# Reshaping a nanobody's interface with ribosomal protein uS10c

The target is small ribosomal subunit protein uS10c.

Target sequence: MENINKNKIRIKLKTYNYKLLKISCDSIITAAKITNTKIIGPIPIPTRRKIYCVLRSPHVDKDSREHFEIKIHTKLIDIHKPSAKTIDALMKLNIPAGVEVEVKL

Starting nanobody, numbered sequentially along the chain: QVQLVESGGGLVQAGDSLRLSCAASGRAFLLLVRAWFRQAPGKEREFVAAIQMMRNSTYYADSVRGRFTISKDNAKNTVNLRMNSLKSEDTAIYYCAATTRISPYMARAEDFYDYWGQGTQVTVSS

Co-folded model of the target and the binder:
Amino acid sequence: MENINKNKIRIKLKTYNYKLLKISCDSIITAAKITNTKIIGPIPIPTRRKIYCVLRSPHVDKDSREHFEIKIHTKLIDIHKPSAKTIDALMKLNIPAGVEVEVKL
Amino acid sequence: QVQLVESGGGLVQAGDSLRLSCAASGRAFLLLVRAWFRQAPGKEREFVAAIQMMRNSTYYADSVRGRFTISKDNAKNTVNLRMNSLKSEDTAIYYCAATTRISPYMARAEDFYDYWGQGTQVTVSS
Repeated sequence: MENINKNKIRIKLKTYNYKLLKISCDSIITAAKITNTKIIGPIPIPTRRKIYCVLRSPHVDKDSREHFEIKIHTKLIDIHKPSAKTIDALMKLNIPAGVEVEVKL
Repeated sequence: QVQLVESGGGLVQAGDSLRLSCAASGRAFLLLVRAWFRQAPGKEREFVAAIQMMRNSTYYADSVRGRFTISKDNAKNTVNLRMNSLKSEDTAIYYCAATTRISPYMARAEDFYDYWGQGTQVTVSS
């Protein structure tokens, strides 16, 4: 049985820093384009927002609680029919610290 | 599927050097972090070293700092651990481990790694 879906690599990038996300996406896209590989993306994923309420002291009024918003930026890049040169180029990238990378099929 | 096979273990004398290799097969191009762990008799498995693909970063346990070097060979799809100045306390079964994720925080944790080899014995005699 031929694994047609396995000729696609989906790279998920997550970070709290949108600037690092852009740099990382550009690096991956450039590596794939140089090796003549078809790319779909970056596919925008809605930014996850997590809001935290923190009490500073047991004696602090609840109406004066601090609210922290954490934004998790996510983008997907699909690479179709990657060559051995494409894989080698991707593995030699230098993705900034603070960016999570996960590869899925 | 991903399979990891360790090789290069054996019996050596204290002060000697040894090189372990971990060959990956299957969809091994998906392995973004590769690591070595070891387990001495009667002890819990401990982290030795890790290398992150796509980030060119290496990490070492304090007990092996300066003596062991982790490296990669993309052409052969292998990760190597060069062990210099071996001591009797380095005697253990060495395991290769890998994952398809890169996280800034998790490289030392066993739970971070999804794929494990069967291990290779390293014995250091005095």

All structures and effects on binding described here come from computation rather than measurement.

## The CDR loops around target M91 and V101

The first variant combines L32G in CDR1 with R55K in CDR2, and predicted binding is weaker. Originally, binder L32 rests against target M91 and V103, while binder R55 lies against target A97 and hydrogen-bonds to that loop's backbone at I95, P96 and V99. The variant cannot be placed with confidence. Glycine removes a hydrophobic side chain and lysine lacks arginine's spread of hydrogen-bond donors, so either mutation could be responsible.

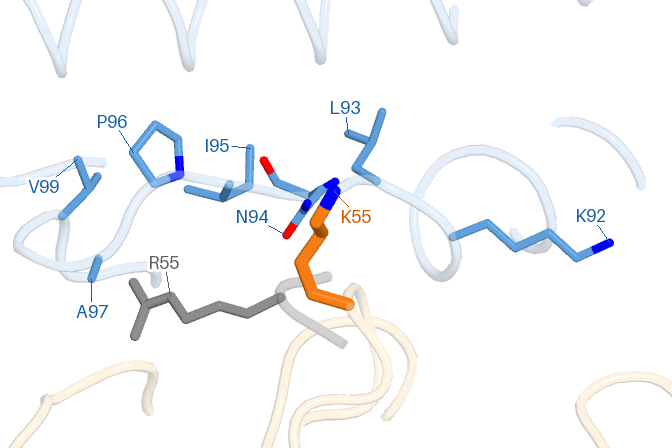
R55K laid onto the earlier design's pose, with the old side chain gray, the new one orange, and target residues including I95, P96, A97 and V99 blue. In every panel, a dashed line is a polar contact in that particular model; only those that persist from model to model count as bonds in the text.

With I102L in CDR3, the modelled interface improves. Both residues make a backbone hydrogen bond with target V101 and nestle against it, and binder M54 now also reaches target L90. Moving the side chain's branch outward may ease the fit against the target strand, though the local contacts show no difference. L102 is carried forward.

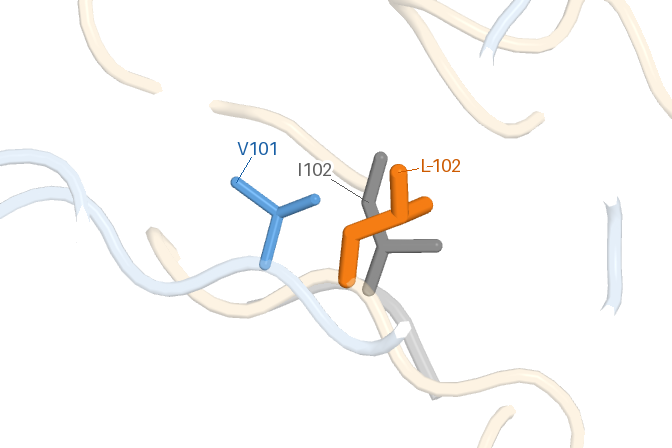
I102L beside target V101.

L32Q makes predicted binding much weaker. In the best design so far, this leucine sits among target M91, V101 and V103; with glutamine, no reliable pose emerges. A polar amide probably pays to shed its water here without finding a hydrogen-bond partner among those side chains.

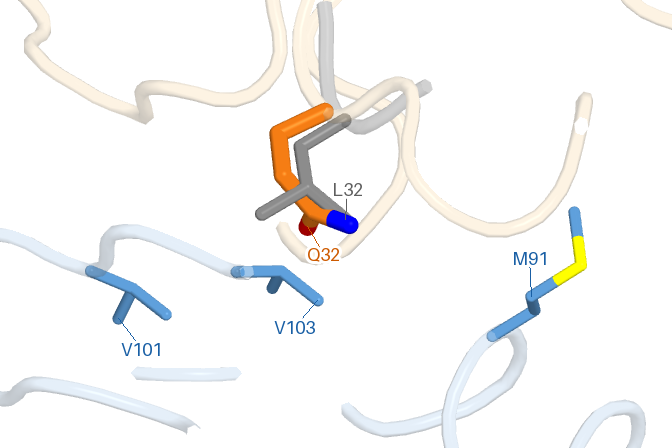
L32Q with target M91, V101 and V103.

At the same position, L32M causes the modelled interface to deteriorate. Leucine's contacts with target M91, V101 and V103 again give way to an uncertain placement. The penalty is smaller than for glutamine, suggesting that hydrophobicity helps but that leucine's compact, branched shape matters too.

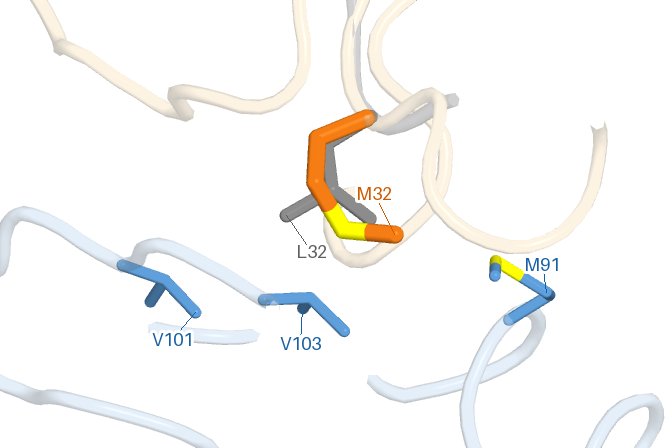
L32M with target M91, V101 and V103.

Pairing F29S in CDR1 with M53S in CDR2 gives stronger predicted binding. Binder F29 leans on target I87, whereas the serine only grazes I87 and M91. Binder position 53 has marginal contact with target M91 both before and after. Meanwhile, binder L30 gains contact with target I9. Trimming bulky side chains may let the loops settle, but neither mutation can be credited alone. Both are kept.

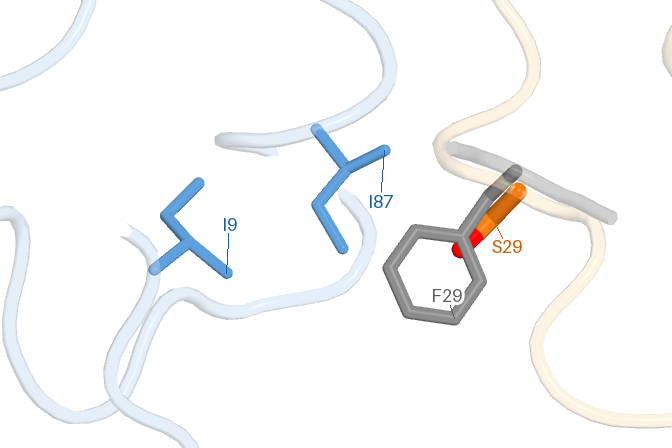
F29S near target I9 and I87.

## The target's C-terminal strand and neighbouring hydrophobic surface

The modelled interface improves greatly with T100Y in CDR3. Threonine pairs its backbone with that of target V103 and adds a side-chain hydrogen bond to the same backbone. Tyrosine gives up the side-chain bond, preserves the pairing, and lies against target V103 and L105. Covering these nonpolar side chains with a ring plausibly outweighs the lost bond. Y100 joins the best design so far.

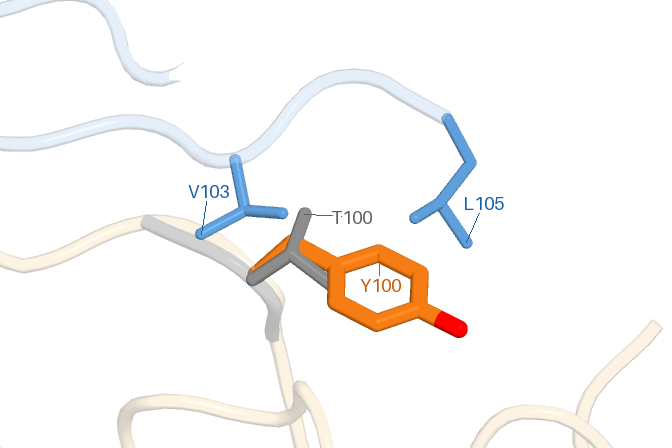
T100Y beside target V103 and L105.

When L30Q and M54F are introduced together, predicted binding is much weaker. Binder L30 spans target I9, I87, V103 and L105, of which glutamine retains only L105. Binder F54 keeps methionine's contacts with target L90, M91 and I95, including the backbone hydrogen bonds, and adds I11 and V101. The lost hydrophobic coverage at position 30 is a likely cause, although the larger ring at 54 could carry its own cost.

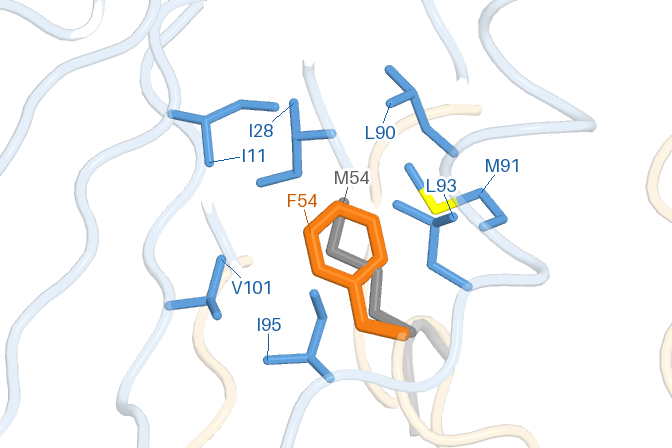
M54F among target I11, L90, M91, I95 and V101.

S103Y, in CDR3, leaves predicted binding about the same. The serine scarcely reaches target E100, while tyrosine rests against it. A ring laid on a charged side chain may offer little hydrophobic gain, and the binder keeps S103.

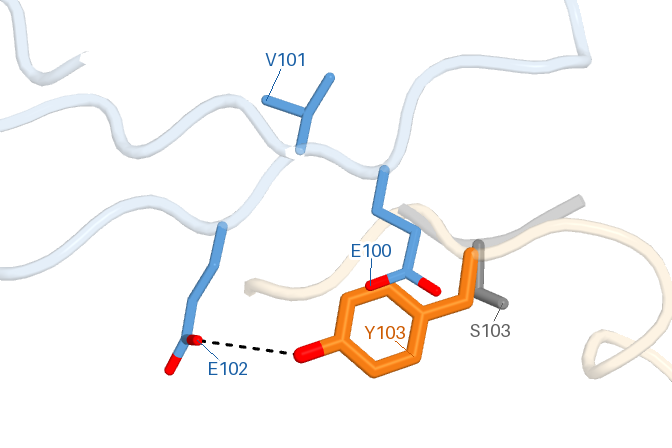
S103Y alongside target E100, V101 and E102.

With M54V alone, the modelled interface deteriorates sharply. Methionine fits against target L90, M91 and I95, and its backbone hydrogen-bonds to those of M91 and I95. Valine retains only nonpolar contact with M91. Binder S53 also loses touch with that residue, although binder S103 gains contact with target E100. A short, β-branched side chain seems unable to fill the site while holding the CDR2 backbone in position.

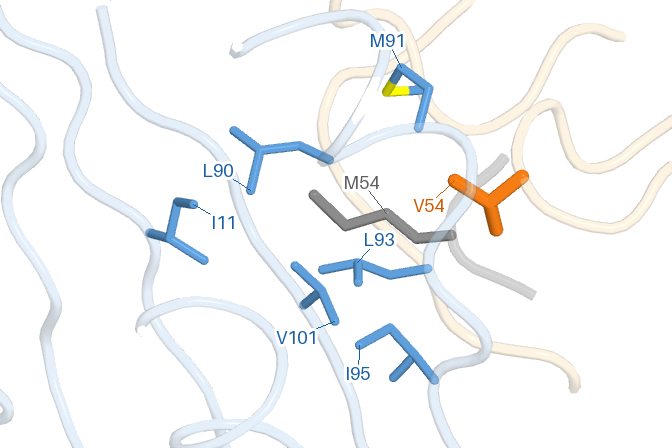
M54V with target L90, M91, I95 and their neighbours.

S103Y returns alongside another CDR3 mutation, D114A, and the modelled interface is essentially no better or worse. This time the tyrosine only brushes target V99 and E100, and binder position 114 has no persistent target contact as either residue. Binder R101 gains contact with target E100 and salt bridges to E100 and E102, with no net benefit, perhaps because water competes for these charges. Neither mutation is retained.

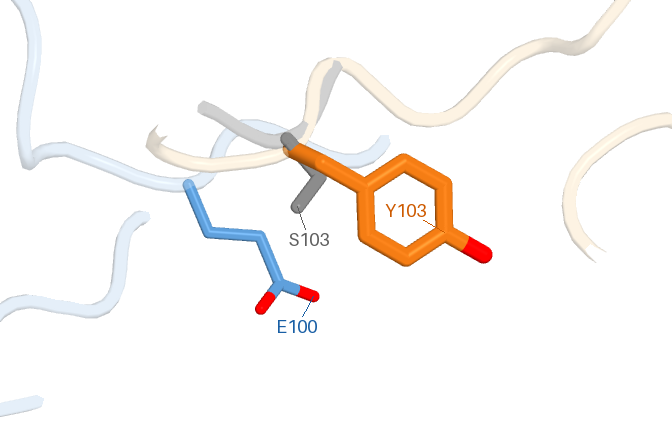
S103Y near target E100.

## The hydrophobic patch facing CDR1

Predicted binding becomes much weaker with L30D. Leucine bridges target I9, I87, V103 and L105, whereas the aspartate variant has no dependable pose. Aspartate is shorter and charged, and burying its carboxylate among aliphatic side chains would be expected to cost heavily.

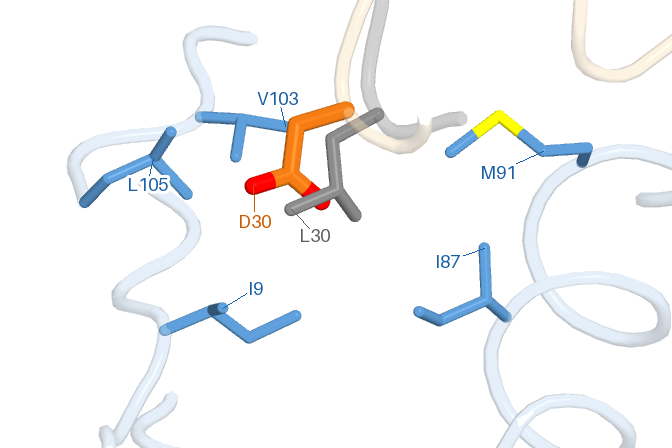
L30D laid onto the earlier design's pose, with target I9, I87, M91, V103 and L105.

L32W makes the modelled interface deteriorate severely. Leucine fits between target M91, V101 and V103, but the tryptophan variant's position is uncertain. The indole may simply be too large. Together with glutamine and methionine, it suggests a site that selects for shape as well as hydrophobicity.

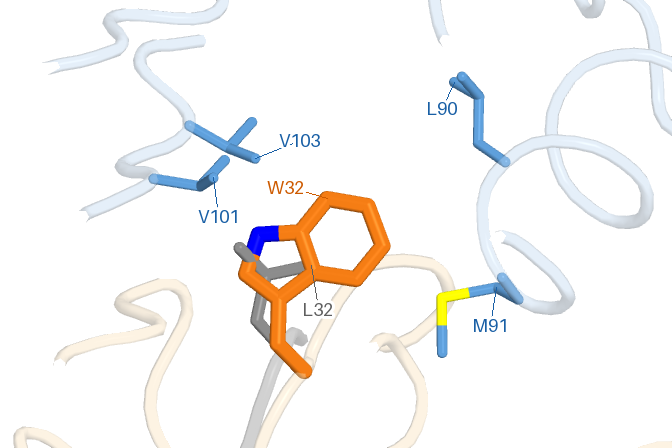
L32W with target L90, M91, V101 and V103.

Combining L30F with Y100D gives much weaker predicted binding. Binder F30 keeps leucine's partners and adds target L90 and M91. Binder D100 preserves the backbone bond to target V103 but loses the ring's contacts with V103 and L105. Elsewhere, binder M54 trades target L90 for V101, and binder P104 meets target E100. Given the earlier gain from tyrosine, its loss is a reasonable suspect, but crowding by phenylalanine cannot be excluded.

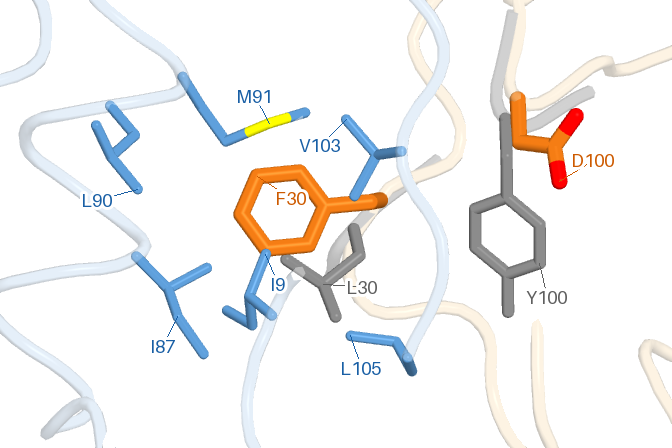
L30F and Y100D with target I9, I87, L90, M91, V103 and L105.

## Around target I87 and along the outer part of CDR3

After S29D, predicted binding is roughly unchanged. Serine skims target I87 and M91, while aspartate sits more closely against I87. The charge that is so costly at binder position 30 is tolerated next door, probably because position 29 lies at the rim and can stay hydrated. S29 remains.

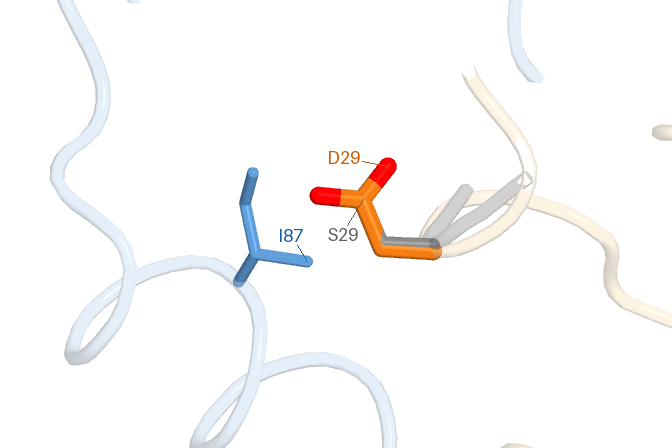
S29D beside target I87.

The modelled interface holds steady overall with A109D in CDR3. Neither alanine nor aspartate makes lasting contact with the target, which probably explains the indifference. Binder P104 loses its contact with target G98 at no evident cost, and the mutation is not carried forward.

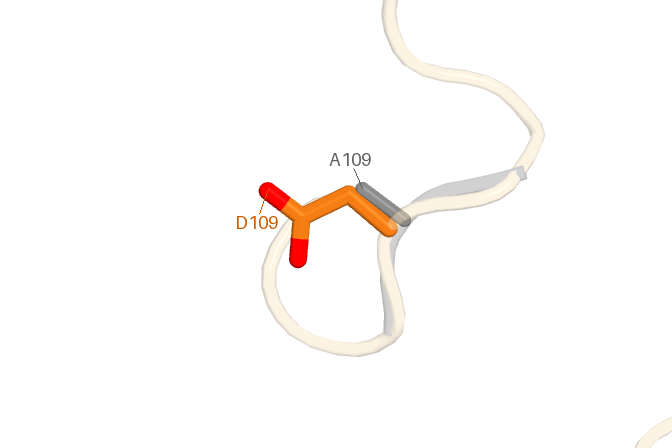
A109D, with no target residue close enough to be drawn.

With L30R and S53V together, predicted binding is far weaker. In the best design so far, binder L30 covers target I9, I87, V103 and L105, and binder S53 lies against target M91. The variant cannot be positioned reliably. A long, charged arginine probably suits the nonpolar patch poorly, though valine's contribution is not separated from it.

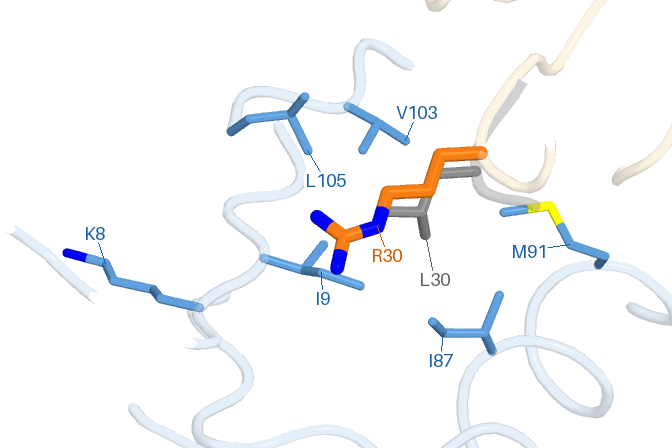
L30R with target K8, I9, I87, M91, V103 and L105.

## The interface as a whole

The best design overall carries F29S, M53S, T100Y and I102L. Its predicted binding is much stronger than that of the starting nanobody, and its interface is modelled with moderate confidence.

Final sequence: QVQLVESGGGLVQAGDSLRLSCAASGRASLLLVRAWFRQAPGKEREFVAAIQSMRNSTYYADSVRGRFTISKDNAKNTVNLRMNSLKSEDTAIYYCAATYRLSPYMARAEDFYDYWGQGTQVTVSS

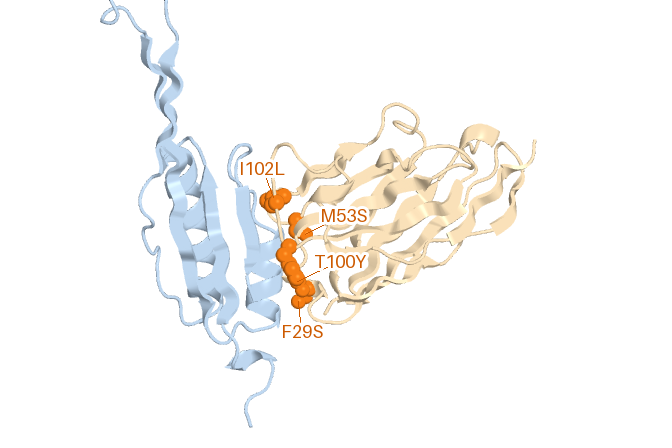
The final complex, with the target pale blue, the binder pale orange and the side chains that differ from the start as orange spheres.

The predictions favor a binder that covers this target's hydrophobic side chains while hydrogen-bonding to its backbone. In CDR1, that means leucine at 30, against target I9, I87, V103 and L105, and leucine at 32, against target M91, V101 and V103. In CDR3, they favor tyrosine at 100 and leucine at 102, whose backbones pair with target V103 and V101 while the ring extends over L105.

In CDR2, a long, flexible methionine at 54 suits target L90, M91 and I95. Binder R55 and N56 hydrogen-bond to the adjoining target loop, although neither is tested alone. Serines at binder positions 29 and 53 are favored as a pair, while the mutations tried at 103, 109 and 114 make little difference.

The predictions argue against charge at binder position 30, a polar or oversized residue at 32, a short branched one at 54, and probably loss of the ring at 100. Extra contacts alone do not ensure stronger predicted binding; the favored arrangement combines well-fitted nonpolar side chains with intact backbone pairing.